An arginine in a loop of the bacterial HicA-family addiction module toxin lies at the centre of the site examined here, where both chains of an antibody Fv meet it. Every structure and outcome below is computed, with effects judged by comparing predicted interfaces, and none is measured.

Target sequence: MPKRLNAREIEAFLKKGGFVLVSQEGSHRKWMNRSTGRMVIVPMHQGKELPIGTMMSIIKGSGLSKDFFGL

Starting design: VH: QVQLQQSGAELVRPGTSVKMSCKAAGYTSTEFFMGWIKQRPGHGLEWIGDIYIDKGATNYNEKFKVKATLTADTSSVTAYMQLSSLTSEDSAIYYCTRWEPGGRAYWGQGTLVTVSA VL: DIVMTQSPSSLAMSVGQKVTLSCKSSQSLYHSGVKKNSLAWYQQKPGQSPKMLVYFASNRASGVPDRFIGSGSGTDFTLTISSVQAEDLADYFCQQSFSSTLTFGAGTKLELK

Co-folded model of the target and the binder:
């Protein structure tokens, strides 16, 4: 079974990888890497795990490796 | 050409607060991070936090989360930092910085804060 | 927090000599997705603000002389000044921006012998 992270866990890894929160629009939080300029949007729907497609899209968009997220 | 202009030196008493400013002159975009750096003689450089000028989102070094409050006025492209409950440990030069993608940065001239009885 | 360790703490040099400054991080600064190290070098002269010399470990900032050469990857980085000039006498700091909590090395003071 592929491991899935909730939104809070993803955001914690994004911070470790140089991302900072720049805005929030409803339940969607926009993060930007201060160094690389990459941007990702994290949907914040309760403490539930992210759908696997959404999680992988955020990881890919971040420019950080899958290993960086403990996956 | 980006110019960061910081407010003048402050001589203040312990237990009080001080608020300093950093204006991005000659620049019309508000979509950038303004950071703040503390420098004391013999203690190197310490990052305090950043504010995203456009939306006011803040990110703090945990060490400074209680000490410092970052705000911004988007219309004047000005960042502010307030330091509370001042002690002699807060005597330092405080720089503002504009962070750009690619790791480049522009620095203000610094604001000297002296906390003295 | 990522700890940045610089060596030496100070160094006295004559004009024309080659200088190598070391900066080591407590964890890798390498972004595999963009293939860059989030490491910068700054120069600070007395009474002045820091000035960026190098970003992404090896990219010279605009207007910085060719004698300033950044290198390294992962956790080990160097700044080389190939032929020191009188105006290079300053404090030199490395800084990581890999994490959202920025940290600096303690610096190296370069003095004229």
């Amino acid at each position: 079974m592929p491991k899935r992270l909730n939104a809070r866990e993803i955001e914690a890894f994004l911070k470790k990888g140089g991302f900072v929160l720049v805005s929030q629009e409803g339940s969607h939080r926009k993060w930007m890497n201060r160094s690389t300029g990459r941007m990702v949007i994290v949907p914040m729907h309760q403490g539930k795990e992210l759908p696997i497609g959404t999680m992988m899209s955020i990881i890919k968009g971040s420019g950080l490796s899958k290993d960086f997220f403990g996956l | 050409q980006v110019q960061l202009q910081q407010s003048g030196a402050e001589l203040v008493r312990p237990g009080t607060s001080v608020k300093m400013s950093c204006k991005a002159a000659g620049y019309t975009s508000t979509e950038f991070f303004m950071g703040w750096i503390k420098q004391r003689p013999g203690h190197g450089l310490e990052w305090i936090g950043d504010i995203y000028i456009d939306k006011g989102a803040t990110n703090y070094n945990e060490k400074f989360k209680v000490k410092a409050t970052l705000t911004a006025d988007t219309s004047s492209v000005t960042a502010y930092m307030q330091l509370s409950s001042l002690t002699s440990e807060d005597s330092a030069i405080y720089y503002c910085t504009r962070w750009e993608p690619g790791g480049r940065a522009y620095w203000g001239q610094g604001t000297l804060v002296t906390v003295s009885a | 927090d990522i700890v940045m360790t610089q060596s030496p703490s100070s160094l006295a040099m004559s004009v024309g000599q080659k200088v190598t400054l070391s900066c080591k991080s407590s964890q890798s600064l390498y972004h595999s997705g963009v293939k860059k190290n989030s490491l910068a070098w700054y120069q600070q002269k007395p009474g002045q603000s820091p000035k960026m010399l190098v970003y992404f470990a090896s990219n010279r900032a605009s207007g910085v002389p060719d004698r300033f050469i950044g290198s390294g990857s992962g956790t080990d980085f160097t700044l080389t000044i190939s032929s020191v000039q009188a105006e290079d006498l300053a404090d030199y700091f490395c800084q990581q921006s890999f994490s959202s909590t920025l940290t600096f090395g303690a610096g190296t003071k370069l003095e004229l012998k």

Heavy- and light-chain residues carry the prefixes H: and L: and are numbered sequentially along each chain; unprefixed residues belong to the target. At the start, Arg34 forms a salt bridge with H:Asp50 and lies against H:Phe33, H:Trp99 and L:Leu102. The heavy chain also covers the strand residues Val20 and Val22, while the light chain reaches from Ser35 and Thr36 to Gly63 and the helical Lys15.

The first candidate, H:F33L in CDR-H1, is predicted to boost binding and becomes the running best. The phenylalanine touches Val20, Val22 and Arg34, whereas leucine keeps Val20 and reaches Met32. H:Asn59 also gains a hydrogen bond to the Leu21 backbone. The smaller side chain may let the heavy chain settle closer to this hydrophobic strand surface.

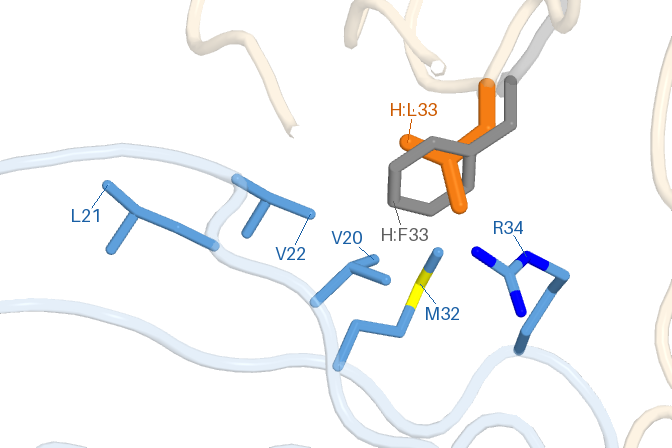
H:F33L beside Val20, Val22, Met32 and Arg34, with the old side chain gray, the new one orange and target residues blue. These views use one predicted model apiece and draw its polar contacts as dashes; some don't hold up in repeat predictions, and the text doesn't count them.

Combining the reversal H:L33F with L:S97I and L:S99D in CDR-L3 gives a candidate that ranks worse, so the leucine stays. The ring regains Val22 and Arg34, but H:Asn59 loses its bond to Leu21. L:Ile97 trades hydrogen bonds with Ser35 for simple contact, and L:Asp99 gives up a backbone bond to Arg34 and only grazes the target. The lost polar contacts are a plausible cause, though no single mutation can be blamed.

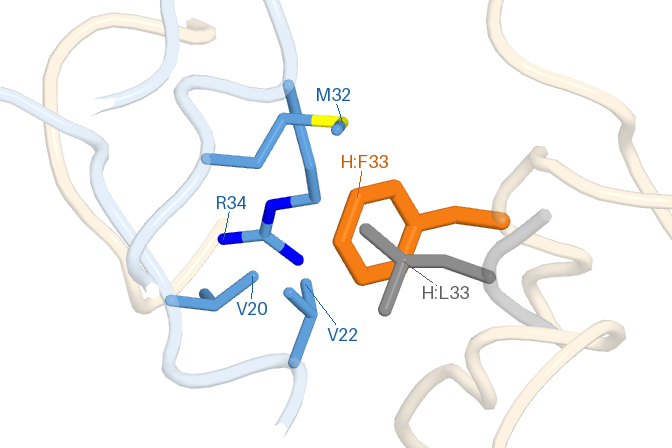
H:L33F with Val20, Val22, Met32 and Arg34.

With L:S32Y and L:V34E in CDR-L1, together with L:S99D, predicted affinity rises, and all three are carried forward. L:Glu34 keeps the valine's contact with Thr36 and adds a salt bridge to Arg38. L:Asp99 exchanges the serine's backbone bond to Arg34 for a salt bridge with Lys16. L:Tyr32, like its predecessor, only brushes Gly63 and Ser65. Matching acids to the basic edges of the site probably explains the gain, although their shares cannot be separated.

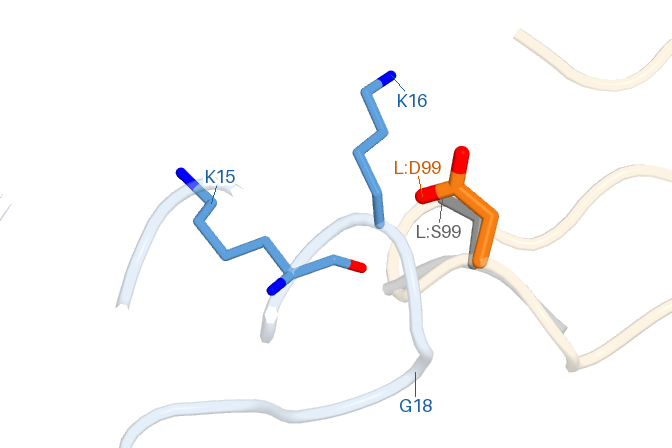
L:S99D near Lys15, Lys16 and Gly18.

The candidate carrying H:E100D in CDR-H3, L:Y32F and L:D99T comes out behind in the prediction. Threonine still touches Lys16 but cannot pair with its charge, and L:Phe32 remains peripheral. The shorter H:Asp100 loses its faint contact with Arg34 and Ser35, while H:Pro101 leaves Gly37 and H:Gly102 loses its backbone bond to Ser35. A displaced CDR-H3 may therefore matter as much as the missing charge.

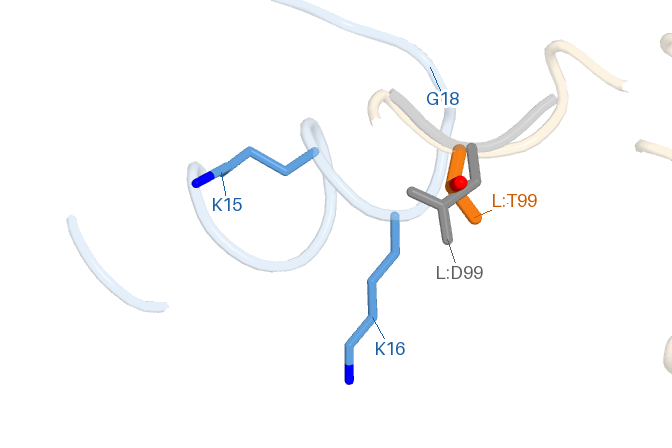
L:D99T near Lys15, Lys16 and Gly18.

L:D99E alone leaves predicted binding about the same, and the aspartate is retained. Glutamate lies against Lys16 without forming the salt bridge, and L:Ser100 slips off Gly18. That particular ion pair seems to add little, as is common for exposed charges that water already solvates well.

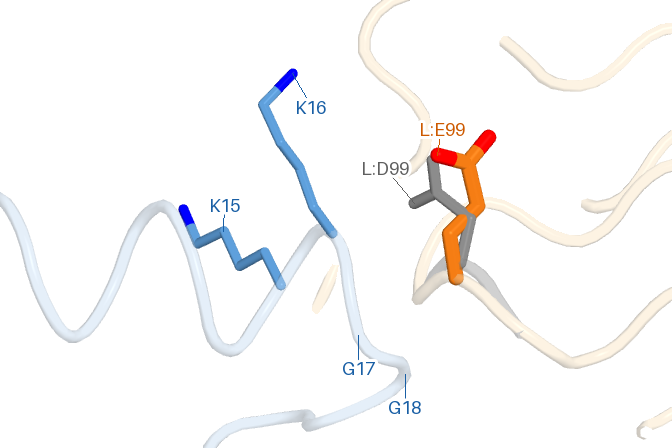
L:D99E alongside Lys15, Lys16, Gly17 and Gly18.

H:L33W makes the antibody less likely to bind, by the model. Tryptophan keeps the contacts that leucine now makes with Val20 and Arg34, and swaps Met32 for Val22. Its heavy-chain neighbours gain contacts, but H:Pro101 leaves Gly37, L:Phe56 leaves Ser35 and L:Asp99 leaves Lys16. The indole may be bulky enough to shift the whole Fv.

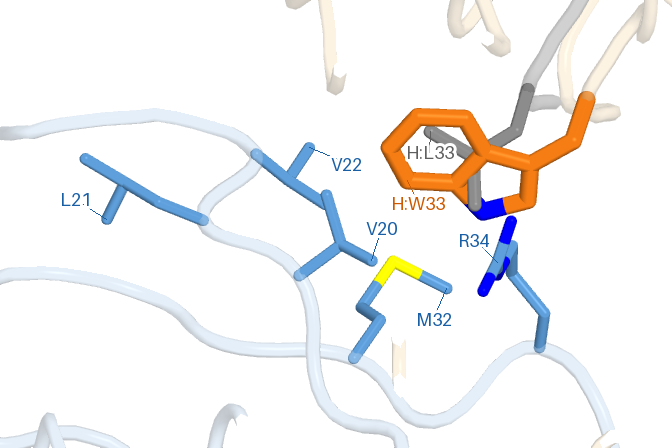
H:L33W among Val20, Val22, Met32 and Arg34.

Tested by itself, L:Y32F ranks about level with the running best, which keeps its tyrosine. Either ring merely skims Gly63 and Ser65, so the hydroxyl appears dispensable. The salt bridge from L:Asp99 to Lys16 also disappears, again without evident cost.

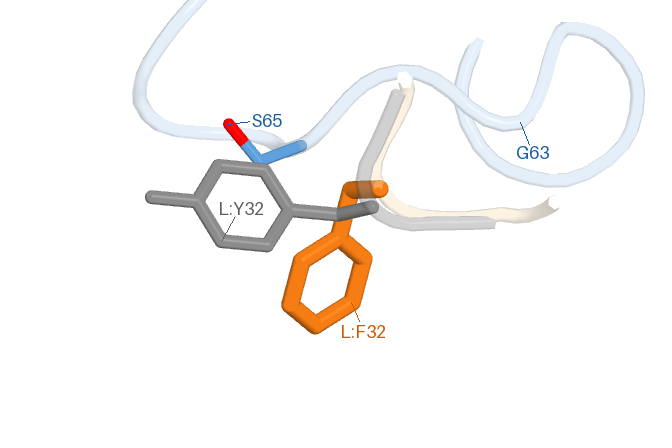
L:Y32F next to Gly63 and Ser65.

Together, L:G33A, L:F98Y and L:L102D are predicted to diminish binding. L:Ala33 loses the glycine's backbone bond to Gly63. L:Phe98 rests against Gly17, Leu64 and Phe68 and bonds to the Gly18 backbone, whereas tyrosine is left with glancing contacts, perhaps because its hydroxyl suits this nonpolar patch poorly. L:Asp102 gains a salt bridge with Arg34, but H:Arg104 now lies near that same positive charge, and CDR-H3 loses its backbone bonds to Ser35. The new ion pair does not appear to repay these losses.

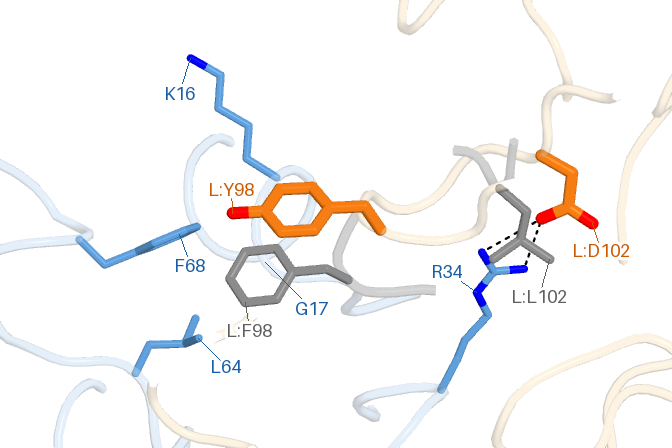
L:F98Y and L:L102D with Lys16, Gly17, Arg34, Leu64 and Phe68.

Predicted affinity holds roughly steady with L:Y32G, L:S38L and L:D99E, and none is adopted. Glycine removes a ring that was hardly engaged, and glutamate again touches Lys16 without a salt bridge. Leucine makes firmer contact with Ser35 than L:Ser38 does at this stage. Unless opposing effects cancel, all three positions have some latitude.

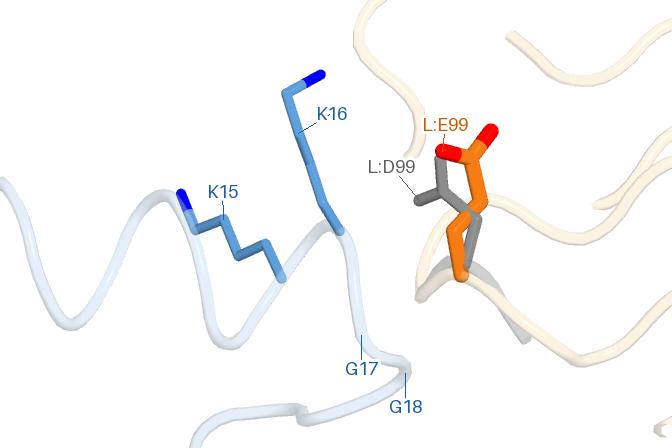
L:D99E facing Lys15, Lys16, Gly17 and Gly18.

The pair H:L33F and L:H31F comes out ahead in the prediction and enters the running best. In CDR-L1, histidine touches only Thr36, while phenylalanine extends to Asn33 and Leu64. H:Phe33 adds Val22 to the leucine's contacts, and L:Ser38 forms a hydrogen bond with Ser35. Since leucine earlier outranked phenylalanine at H:33, the more hydrophobic ring at L:31 is the likelier source of the gain, but this candidate does not isolate it.

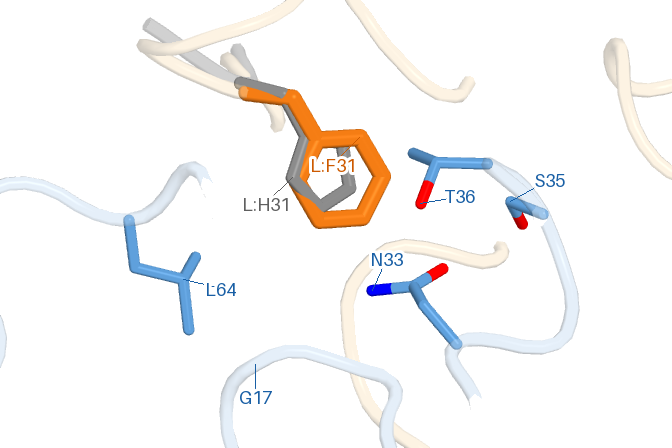
L:H31F amid Gly17, Asn33, Ser35, Thr36 and Leu64.

On this background, L:S97I ranks worse. The serine bonds to Ser35 through both its side chain and its backbone, whereas isoleucine only leans against it, and L:Phe56 loses touch with Ser35 too. This agrees with the earlier candidate containing L:Ile97 and suggests that Ser35 needs a small polar partner here.

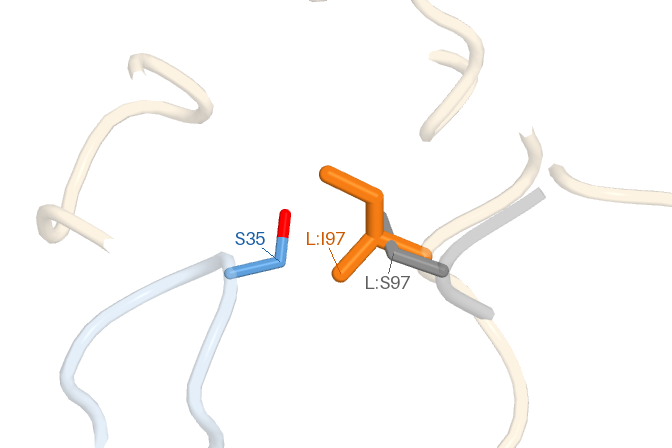
L:S97I beside Ser35.

Predicted affinity falls sharply with H:D50V in CDR-H2. The aspartate lies against Arg34 and balances its charge, while valine scarcely reaches it. H:Gly103 and L:Phe56 also lose their hold on Ser35. An arginine enclosed by aromatic and aliphatic groups probably needs its counter-charge far more than the exposed Lys16 does.

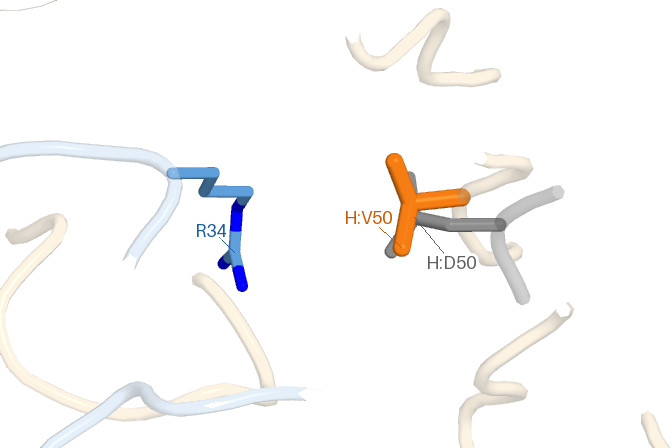
H:D50V beside Arg34.

The L:S38Y candidate is less likely to bind, by the model. Tyrosine replaces the serine's hydrogen bond to Ser35 with contacts to Ser35 and Thr36, and both H:Gly102 and H:Gly103 lose their backbone bonds to Ser35. Because leucine was tolerated here in an earlier combination, the likely problem is a large ring crowding CDR-H3 away from the target loop.

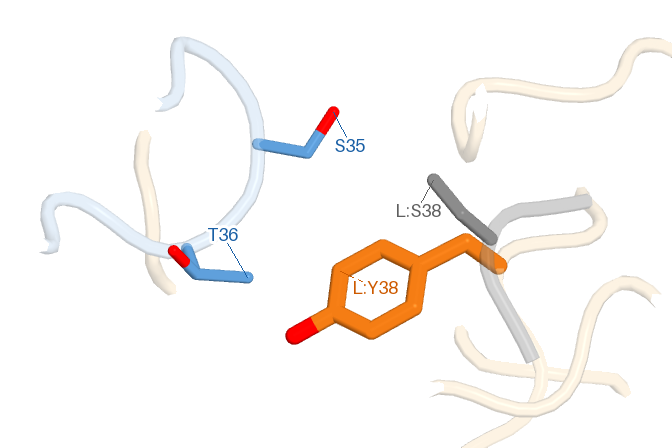
L:S38Y against Ser35 and Thr36.

A candidate with H:Y52F, L:F31Q and L:D99S falls behind the running best in the prediction. H:Phe52 keeps Val22 and adds Met32, and L:Ser99 trades contact with Lys16 for a backbone bond to Arg34. L:Gln31 retains Thr36 but gives up Asn33 and Leu64, while L:Ser97 loses its backbone bond to Ser35. The reduced coverage at L:31 is a reasonable suspect among the three mutations.

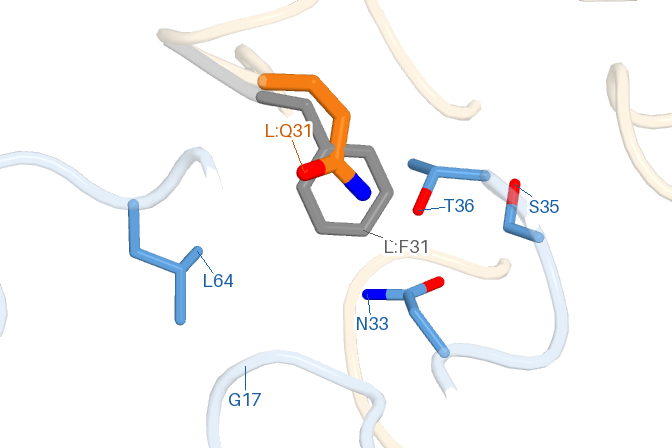
L:F31Q with Gly17, Asn33, Ser35, Thr36 and Leu64.

The single mutation L:F31N is predicted to diminish binding greatly. The short, polar asparagine makes only fleeting contact with Asn33, Thr36 and Leu64, all of which the phenyl ring covers. Contacts to Ser35 from L:Ser38, L:Phe56 and L:Ser97 are also lost or reduced. The ring therefore seems both to bury target surface and to steady the light chain around Ser35.

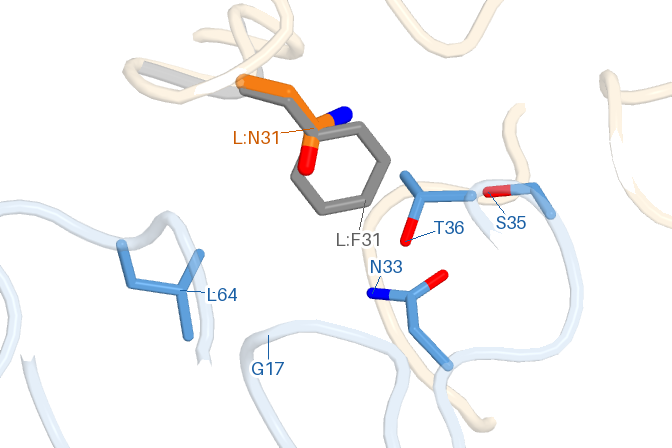
L:F31N with Gly17, Asn33, Ser35, Thr36 and Leu64.

L:S100Q in CDR-L3 lowers predicted affinity. The main-chain bonds to Lys15 and Arg34 survive, but the serine's side-chain bond to the Lys15 backbone and its contact with Gly18 do not. Glutamine bonds to the Phe19 backbone instead. A short hydroxyl appears to fit the end of this helix better than a long, flexible amide.

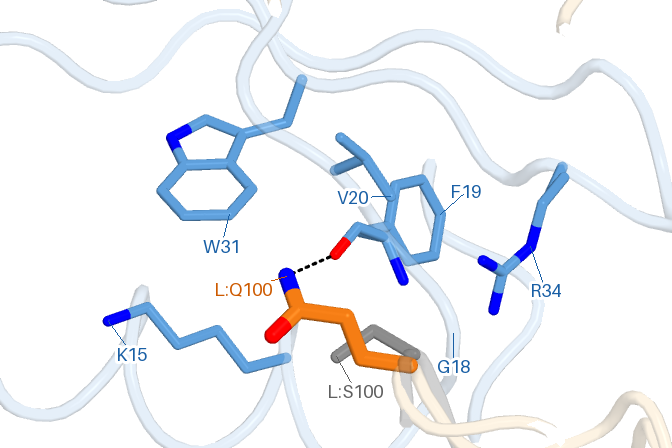
L:S100Q near Lys15, Gly18, Phe19 and Arg34.

The combination of L:F31H, L:Y32E and L:D99S ranks far worse. Histidine again touches only Thr36, and L:Ser99 barely reaches Lys16. L:Glu32 keeps contact with Ser65 but lacks the backbone bond to Gly63 that L:Tyr32 makes in the running best. The retreat from Leu64 fits the other substitutions at L:31, although the accompanying mutations may deepen the loss.

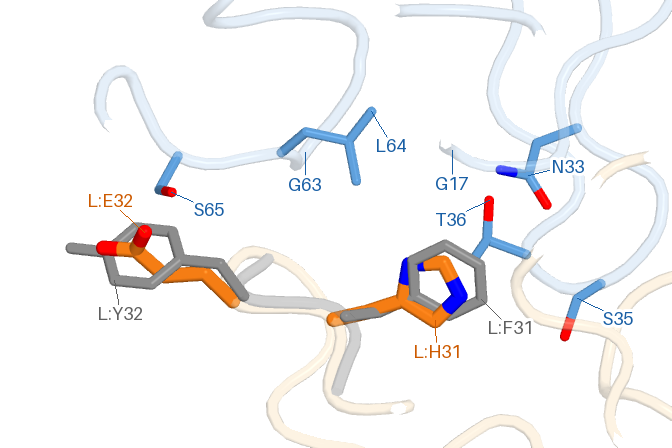
L:F31H and L:Y32E with Asn33, Thr36, Gly63, Leu64 and Ser65.

H:P101K with L:E34K leaves the antibody much less likely to bind, by the model. L:Lys34 still touches Thr36 but loses Arg38, salt bridge included, and H:Lys101 gives up the proline's steady contact with Gly37. Hydrogen bonds from L:Ser38 and L:Ser97 to Ser35 are lost as well. Adding positive charge to face a basic surface is probably unfavourable, and removing proline may also loosen CDR-H3.

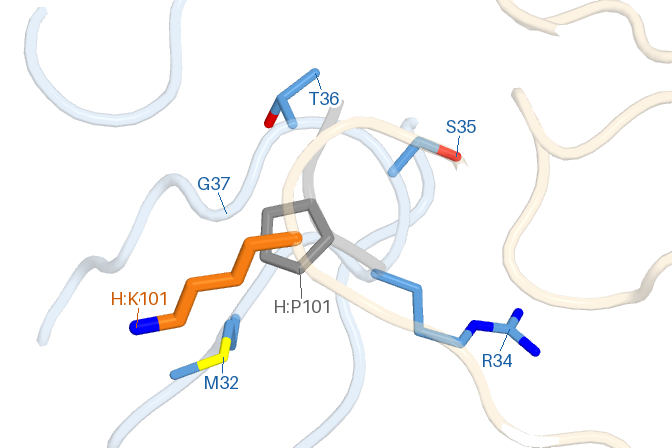
H:P101K near Arg34, Ser35, Thr36 and Gly37.

The best design overall carries L:H31F, L:S32Y, L:V34E and L:S99D, with the heavy chain back at its starting sequence. It ranks far better than the starting design, and its interface is predicted with confidence.

Final design: VH: QVQLQQSGAELVRPGTSVKMSCKAAGYTSTEFFMGWIKQRPGHGLEWIGDIYIDKGATNYNEKFKVKATLTADTSSVTAYMQLSSLTSEDSAIYYCTRWEPGGRAYWGQGTLVTVSA VL: DIVMTQSPSSLAMSVGQKVTLSCKSSQSLYFYGEKKNSLAWYQQKPGQSPKMLVYFASNRASGVPDRFIGSGSGTDFTLTISSVQAEDLADYFCQQSFDSTLTFGAGTKLELK

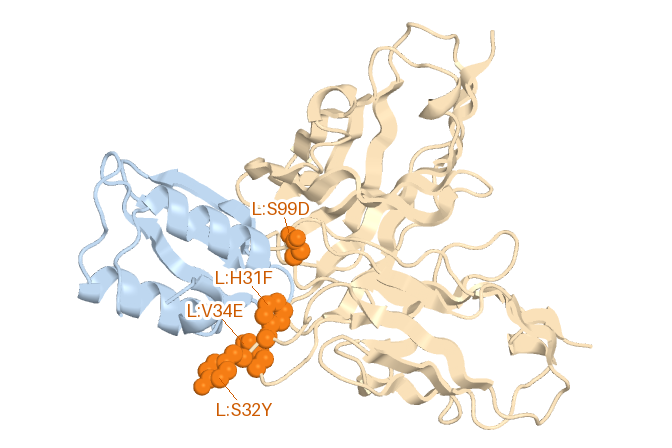
The whole final complex, with the target pale blue, the binder pale orange and side chains that differ from the start as orange spheres.

The predictions favor a binder built around Arg34 and Ser35. Arg34 calls for an acid at H:50, while Ser35 is best served by serine at L:97, a compact residue at L:38 and close approach of the CDR-H3 glycines. Phenylalanine at L:31 carries the contact with Asn33, Thr36 and Leu64, and serine at L:100 suits the Lys15 backbone. The strand surface accepts leucine or phenylalanine at H:33. Evidence from combined mutations also supports glutamate at L:34 opposite Arg38, and keeping L:Gly33, L:Phe98, L:Leu102 and H:Pro101. L:32 looks more permissive, and either acid serves at L:99. The modelled interface disfavors an unpaired Arg34, polar replacements at L:31, tryptophan at H:33, bulk that displaces the hydrogen bonds to Ser35 and, probably, added lysines facing this basic site.